# Reshaping a nanobody interface with CbpM

The target is the chaperone modulatory protein CbpM from Paracoccus, or possibly one domain of it. The site is mostly helical and mixes hydrophobic side chains with acidic and basic ones.

Target sequence: MTQPHYTLTQTLESVGGLTSEQLERYISAGVVVPVQSEQGPLFREIDLARLNLVVDLAEGYHLDEEALALVLSLVDQLHGLRGDMRAILDAVAREPVETRVRLKAAIREVRVVTR

Starting nanobody (VHH): DVQLVESGGGLVQPGGSLRLSCAASGRTISLYDMGWFRQAPGKEREFIGAIGKFGGSTYYAVSEKGRFTISRDNSKNTLYLQMNSLRPEDTAVYYCAADGGFYFFRSADDWDYWGQGTLVTVSS

A model of the two together, with the target as the first chain:
Amino acid sequence: MTQPHYTLTQTLESVGGLTSEQLERYISAGVVVPVQSEQGPLFREIDLARLNLVVDLAEGYHLDEEALALVLSLVDQLHGLRGDMRAILDAVAREPVETRVRLKAAIREVRVVTR
Amino acid sequence: DVQLVESGGGLVQPGGSLRLSCAASGRTISLYDMGWFRQAPGKEREFIGAIGKFGGSTYYAVSEKGRFTISRDNSKNTLYLQMNSLRPEDTAVYYCAADGGFYFFRSADDWDYWGQGTLVTVSS
């Protein structure tokens, strides 16, 4: 299954407020790392998501590129954790109710011990 | 959880304009990236655009070509979609969506909360 990829032009059209100069700076700073192809750089959906967030943060706050890179690093970790949690919760949701009750109780006990 | 209810759909002539509203309750929309999708009969839900929760930046599908404008009014807890220069191919059920993550994606599968939809018919 082919994942959606976006050309440079498609990316600039999709992300409101993003200029070609800004995109070049973000690529150079490692904010996004496009896939290189014979037809030029291609951007994955995660790359567009990163650019959307970066542009929105820049609109709402005055952050330099070093601070943006730090924020994105933290957000990437949170995104990963949310994905892991979603996978765990989906697996739990397929279990019988008594198993789910036992898991909730066990999780609550762990949280009390670690407070 | 946030509950979302779309309104403002209806019959409109080609070339006309329509403004859709998405009233939210349960939670403030300022906590979410908010988006609009549409679904024509027999097709998958198609991303139209979104508005960011931090700076209110707007993002549109490549094919949108500047006809649609997303906005929100946090004081009324309402998201808007202004549609201009409507064409028959814009006929669809339009959905409001909210995402609680930091990243949002164009796939409908990645969005957490949905309204029931409002039908827009563009026909002479």

All structures are modelled, and effects on binding are computed from them rather than measured. Numbering is sequential along each chain and follows no antibody scheme. Replacements are always in the binder, and their contact partners are in the target. Each trial builds on the incumbent, the best design so far.

## 1. F54L+G100D+F105I

F54 lies against target L53, D56, L57 and Y61, and F105 against I46, A49 and H79. G100 has no stable partner. For these replacements, the model expects binding to fall.

No reliable pose emerges. Aspartate may disturb CDR3 where glycine fits, but its effect cannot be separated from the loss of the rings.

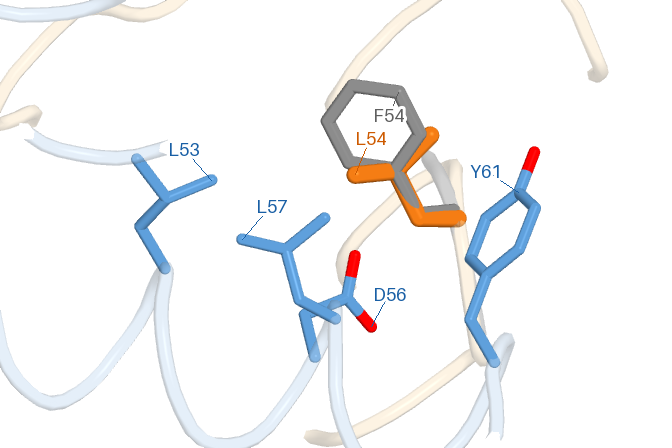
F54L near target L53, D56, L57 and Y61, with the old side chain gray, the new one orange and target residues blue. These views use one predicted model apiece and draw its polar contacts as dashes; some don't hold up in repeat predictions, and the text doesn't count them.

## 2. F54A+Y103D+F104S

Y103 sits among target I46, A49, R50, L53, V75 and H79 and hydrogen-bonds to D76. F104 touches N52, and F54 covers the L57 patch. The variant gives a predicted affinity loss.

The binder shifts pose, and none of the new residues holds a contact. Removing so much aromatic surface probably undermines the original placement.

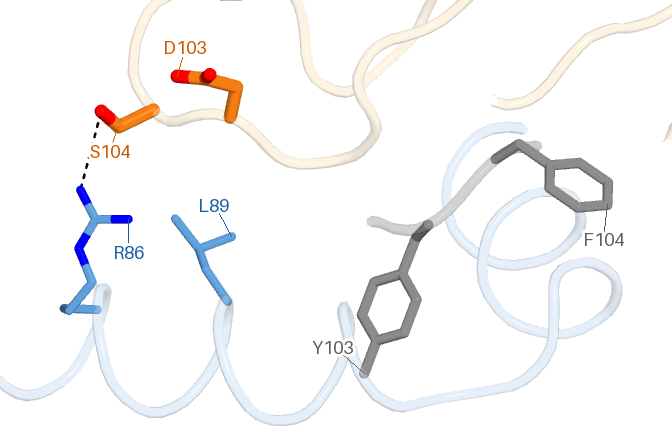
Y103D+F104S with target R86 and L89, the old binder overlaid on the new pose.

## 3. F54R+G55R+F105S

The F54 and G55 backbones hydrogen-bond to target D56, while F105 meets I46, A49 and H79. In the model, these replacements render the binder far less sticky toward the target.

The complex cannot be placed with confidence. Adjacent arginines may be hard to accommodate beside the target's leucines, despite the acids nearby.

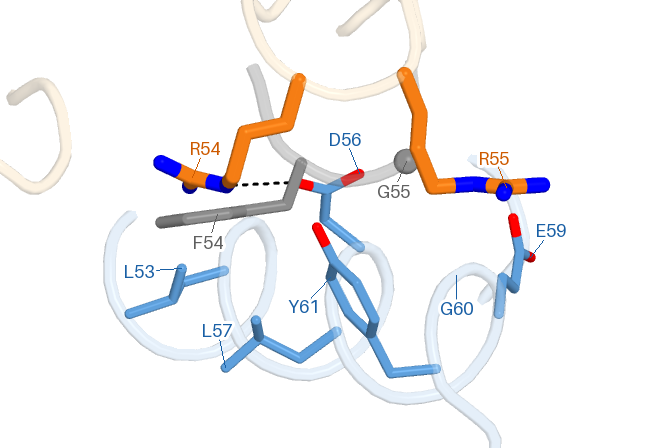
F54R+G55R near target L53, D56, L57 and E59.

## 4. G55A+F104R

G55 bonds backbone to backbone with target D56, and F104 rests on N52. The binder bearing this pair is predicted to engage less tightly than the incumbent.

R104 forms a salt bridge with D56. A55 touches D56 and E59 but loses the bond between backbones, and binder Y59 leaves target V15. Those losses, or the cost of burying charge, may outweigh the bridge.

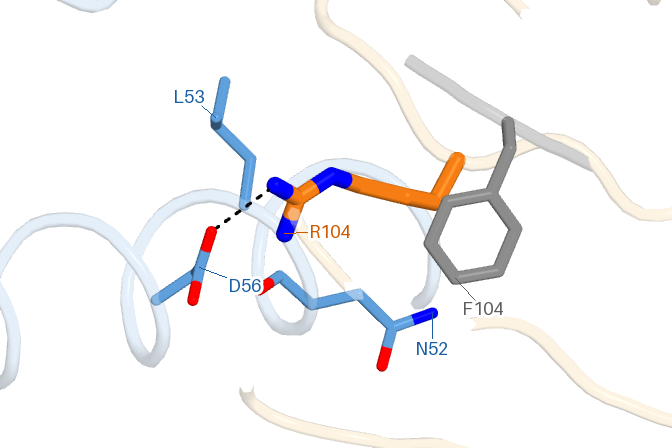
F104R near target N52, L53 and D56.

## 5. G52R+F54I+G100E

G52 grazes target D56, F54 covers the L57 patch, and G100 has no lasting contact. Predicted binding strength seems far lower than for the incumbent.

There is no dependable pose to inspect. Long, charged side chains in place of glycines plausibly crowd or distort the loops.

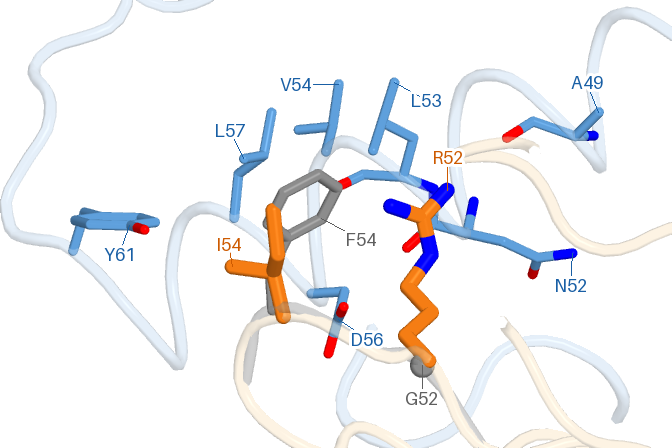
F54I+G52R overlaid on the earlier pose, near target N52, L53, D56 and L57.

## 6. F104I+R106F+D109Y

F104 rests on target N52, R106 brushes Y6 and E45, and D109 has no stable partner. Here the model expects binding to rise, and the variant becomes the incumbent.

I104 makes only glancing contact. F106 settles against Y6 and E45, its backbone bonding to E45, while Y109 leans on R86 and hydrogen-bonds to D90. The new rings probably broaden the interface, though no replacement is tested alone.

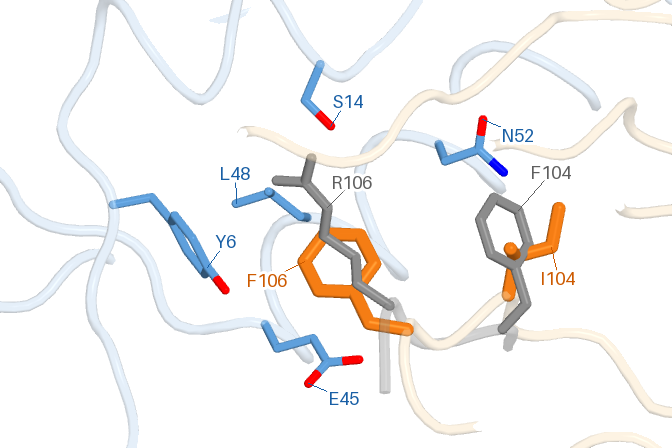
R106F+F104I near target Y6, E45, L48 and N52.

## 7. F54I+Y59L+F105G

F54 touches target L53, D56, L57 and Y61. Y59 meets S14, V15, L48 and N52, and F105 meets E45, I46, A49 and H79. The result is a predicted affinity gain, and all three replacements carry forward.

I54 keeps L53 and D56, L59 keeps S14, V15 and L48, and G105 loses contact. Elsewhere, the binder's S57 and T58 backbones bond to target N52, and binder D99 forms a salt bridge with R86. Smaller side chains may let the loops seat better.

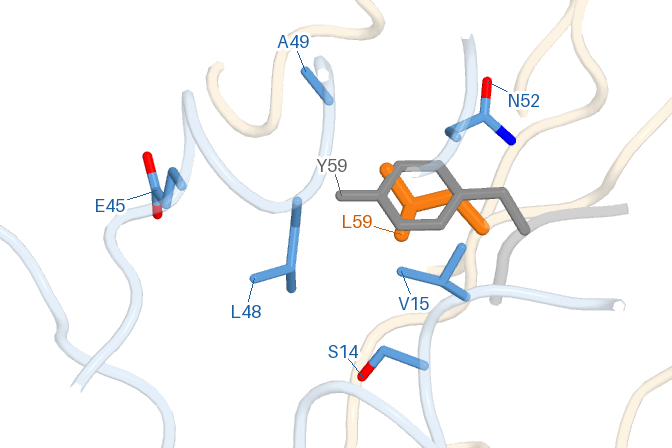
Y59L near target S14, V15, L48 and N52.

## 8. I54V+G100W

I54 contacts target L53 and D56, and G100 just reaches R82. Computationally, this pair renders the binder much less sticky.

V54 meets D56, L57 and Y61, and W100 meets L78 and R82. However, binder D99 loses its bridge to R86, and binder Y103 its packing against D76. The bulky indole may win contacts by displacing more useful ones.

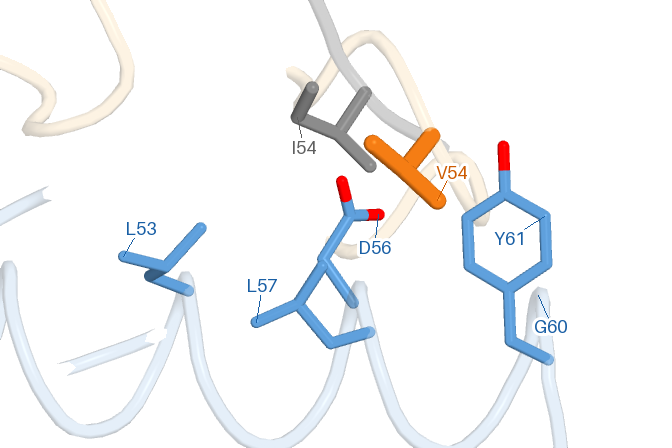
I54V near target L53, D56, L57 and Y61.

## 9. G52S+Y103W+F106T

G52 skims target N52, Y103 hydrogen-bonds to R50 and D76 within its pocket, and F106 lies on E45 and L48. This binder is expected to engage far less tightly than the incumbent.

The model finds no convincing pose. Tryptophan is larger than tyrosine and lacks its hydroxyl, so a poor pocket fit is plausible, though the other replacements may contribute.

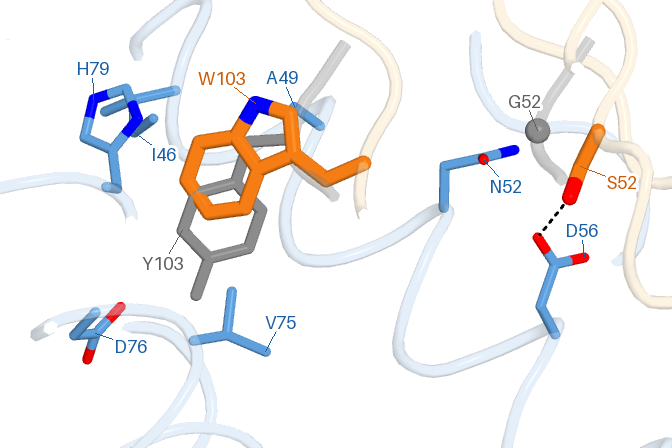
Y103W+G52S near target I46, N52, V75, D76 and H79.

## 10. D99G+G101S

D99 forms salt bridges with target R82 and R86, and G101 brushes R82. Modelled binding strength is far below the incumbent's.

S101 rests against R82, but G99 holds nothing, and the binder's S57 and T58 backbones release N52. Losing the acid that faces the arginines is the likeliest cause.

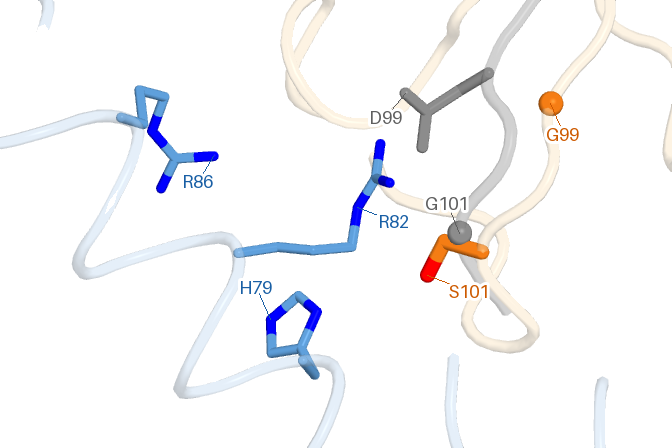
D99G+G101S near target H79, R82 and R86.

## 11. T58L+D99Q+F102K

The T58 backbone bonds to target G16 and N52, D99 pairs with R82 and R86, and F102 covers V75 and L78. The model expects binding to fall sharply.

L58 preserves the backbone bonds. Q99 loses the bridges, and K102 leaves the hydrophobic patch to sit beside R82. Electrostatic attraction has probably given way to repulsion.

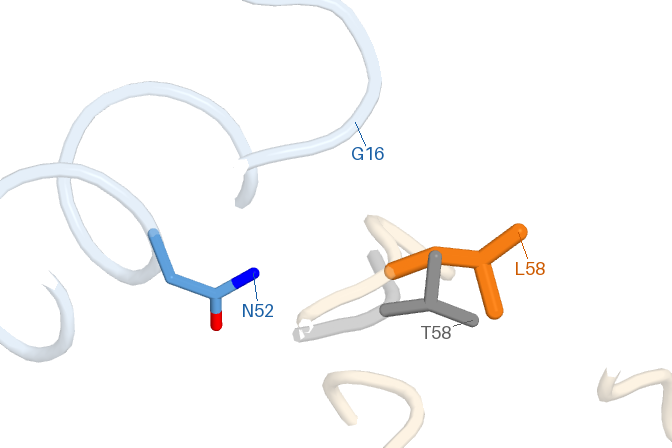
T58L near target G16 and N52.

## 12. G101S+D110G

G101 lightly touches target R82, and the D110 backbone bonds to R86. The variant shows a large predicted affinity loss.

S101 still only grazes R82, G110 loses contact, and binder D99 gives up its bridge to R82. Moving a glycine within CDR3 may change the loop shape that presents D99.

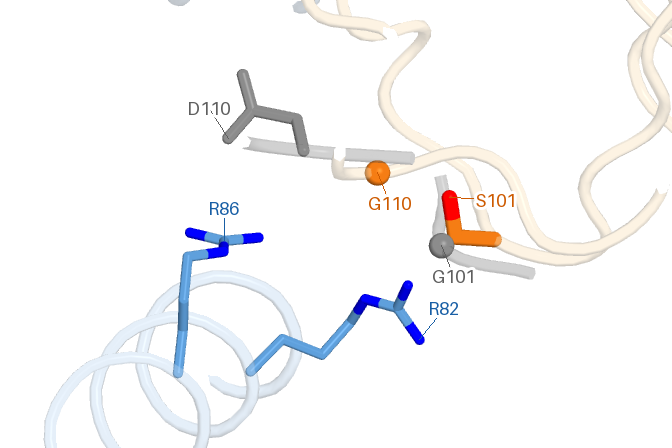
D110G+G101S near target R82 and R86.

## 13. T58D+D99G+F102L

T58 holds target G16 and N52 through its backbone, D99 bridges R82 and R86, and F102 lies on V75 and L78. These replacements leave the modelled binder far less sticky.

D58 and L102 keep those partners, while G99 has none. Binder D110 gains a bridge to R86, apparently without compensating. The contacts again point toward position 99, without isolating it.

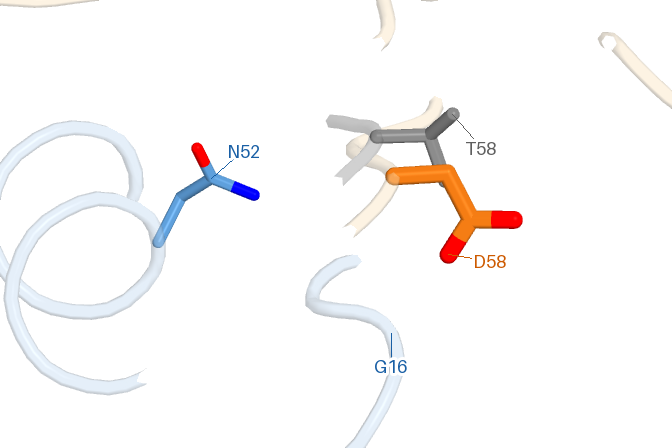
T58D near target G16 and N52.

## 14. D33H+G55N

D33 has no persistent contact, and the G55 backbone bonds to target D56. The binder bearing this pair is predicted to engage more tightly than the incumbent, and takes its place.

N55 keeps that bond, nestles against D56, E59 and G60, and hydrogen-bonds to the E59 backbone. Binder I54 trades L53 for L57 and gains a backbone bond to D56. A neutral amide seems to suit this acidic edge. H33 makes no contact, though removing a negative charge near target D56 could also help.

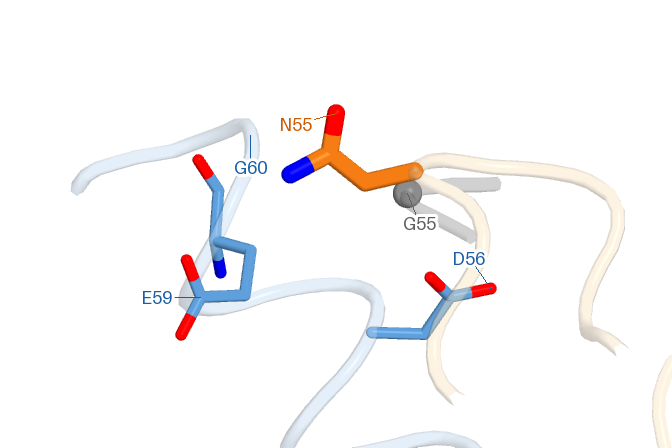
G55N near target D56, E59 and G60.

## 15. D99E+F102Y

D99 pairs with target R82 and R86, and F102 touches L53, V75 and L78. Computed binding strength seems much lower than for the incumbent.

E99 keeps the charge but scarcely reaches R82. Y102 exchanges L53 for H79 and R82, and binder Y103 loses R50. Geometry appears to matter enough here that even conservative replacements upset it.

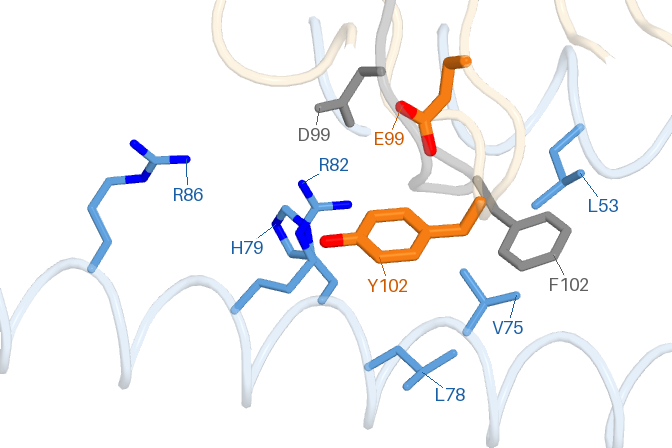
F102Y+D99E near target V75, L78, R82 and R86.

## 16. G101N+Y103N+F106Y

G101 skims target R82, Y103 fills the pocket between I46 and V75, and F106 contacts E45 and L48. For this set, the model expects binding to fall.

N101 gains contact with H79 and R82, but N103 retains only H79, Y106 only E45, and binder D99 loses its bridges. Asparagine is probably too short and polar to fill the pocket.

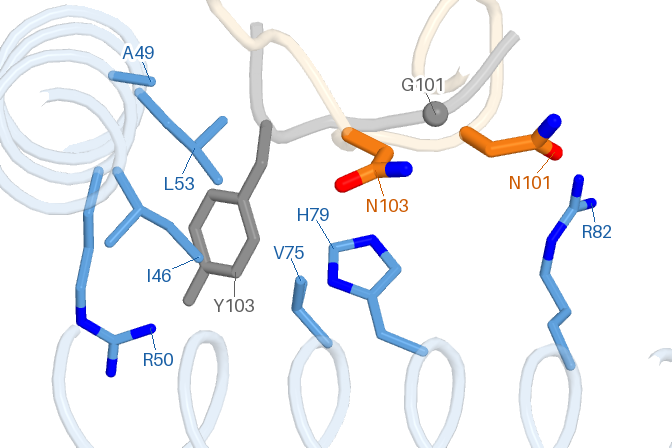
Y103N+G101N near target I46, V75, H79 and R82.

## 17. L59Y+G105Y+F106R

L59 meets target S14, V15, L48 and N52, G105 has no partner, and F106 covers E45 and L48. The predicted affinity loss is large.

Y59 keeps the same neighbours, Y105 hydrogen-bonds to H79, and R106 to Y6 and S14. Meanwhile, binder S57, D99 and F102 lose links to target N52, R86 and L53, respectively. The added bulk may undo the seating reached in trial 7.

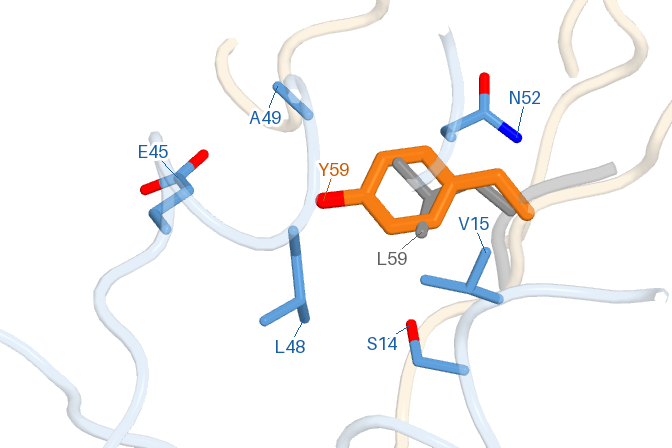
L59Y near target S14, V15, L48 and N52.

## 18. I54H+G101E+Y103N

I54 lies against target D56, L57 and Y61, G101 grazes R82, and Y103 bonds to R50 and D76 in its pocket. In the prediction, these replacements render the binder far less sticky.

E101 bridges to R82, but binder D99 loses both arginines. H54 drops Y61, and N103 touches only L53. The new acid may compete with D99 while the pocket goes largely unfilled.

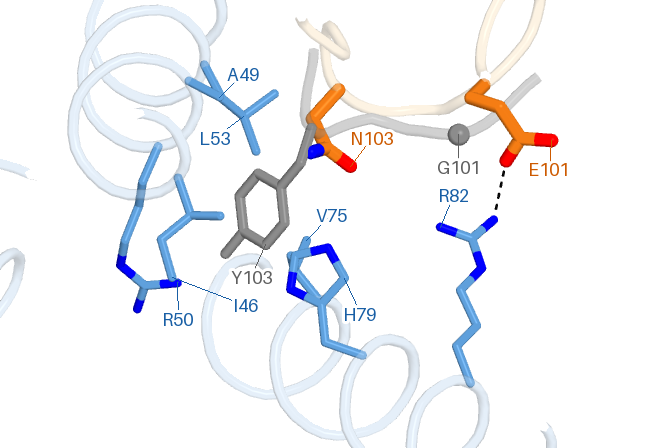
Y103N+G101E near target R50, L53, V75 and R82.

## What the predictions favor

The best design comes from trial 14 and carries D33H+F54I+G55N+Y59L+F104I+F105G+R106F+D109Y. Its interface is modelled with confidence, and its predicted binding is far better than that of the start.

Final sequence: DVQLVESGGGLVQPGGSLRLSCAASGRTISLYHMGWFRQAPGKEREFIGAIGKINGSTLYAVSEKGRFTISRDNSKNTLYLQMNSLRPEDTAVYYCAADGGFYIGFSAYDWDYWGQGTLVTVSS

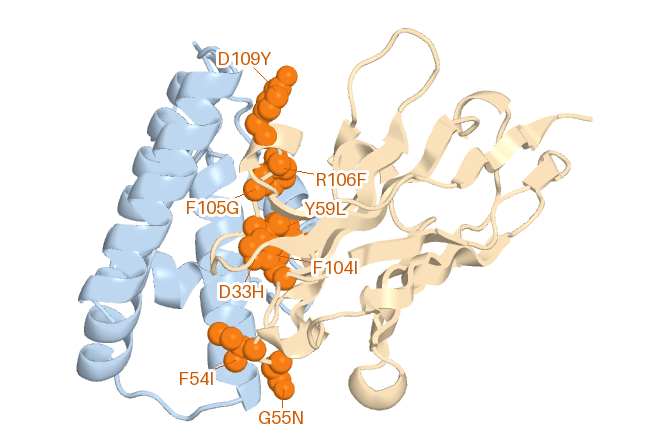
The final complex, with the target pale blue, the binder pale orange and side chains that differ from the start as orange spheres.

Because replacements come in groups, preferences at single positions are inferences. In CDR3, the predictions favor tyrosine at 103, with its ring among the target's hydrophobic residues and hydrogen bonds to R50 and D76. They favor phenylalanine at 102 against target L53, V75 and L78, and at 106 against E45 and L48. Aspartate at 99 pairs with target R82 and R86, supported by binder D112 and the D110 backbone.

In and beside CDR2, the binder's backbone from 54 to 60 hydrogen-bonds to target D56, N52, G16 and S14. The favored side chains are aliphatic at 54 and 59, with asparagine at 55, accompanied in CDR3 by isoleucine at 104 and glycine at 105.

The predictions disfavor variants that replace binder D99, F102 or Y103, even conservatively, or that add side chains at glycines 52, 100 and 101. They also argue against gaining a new salt bridge or hydrogen bond at the expense of these established contacts.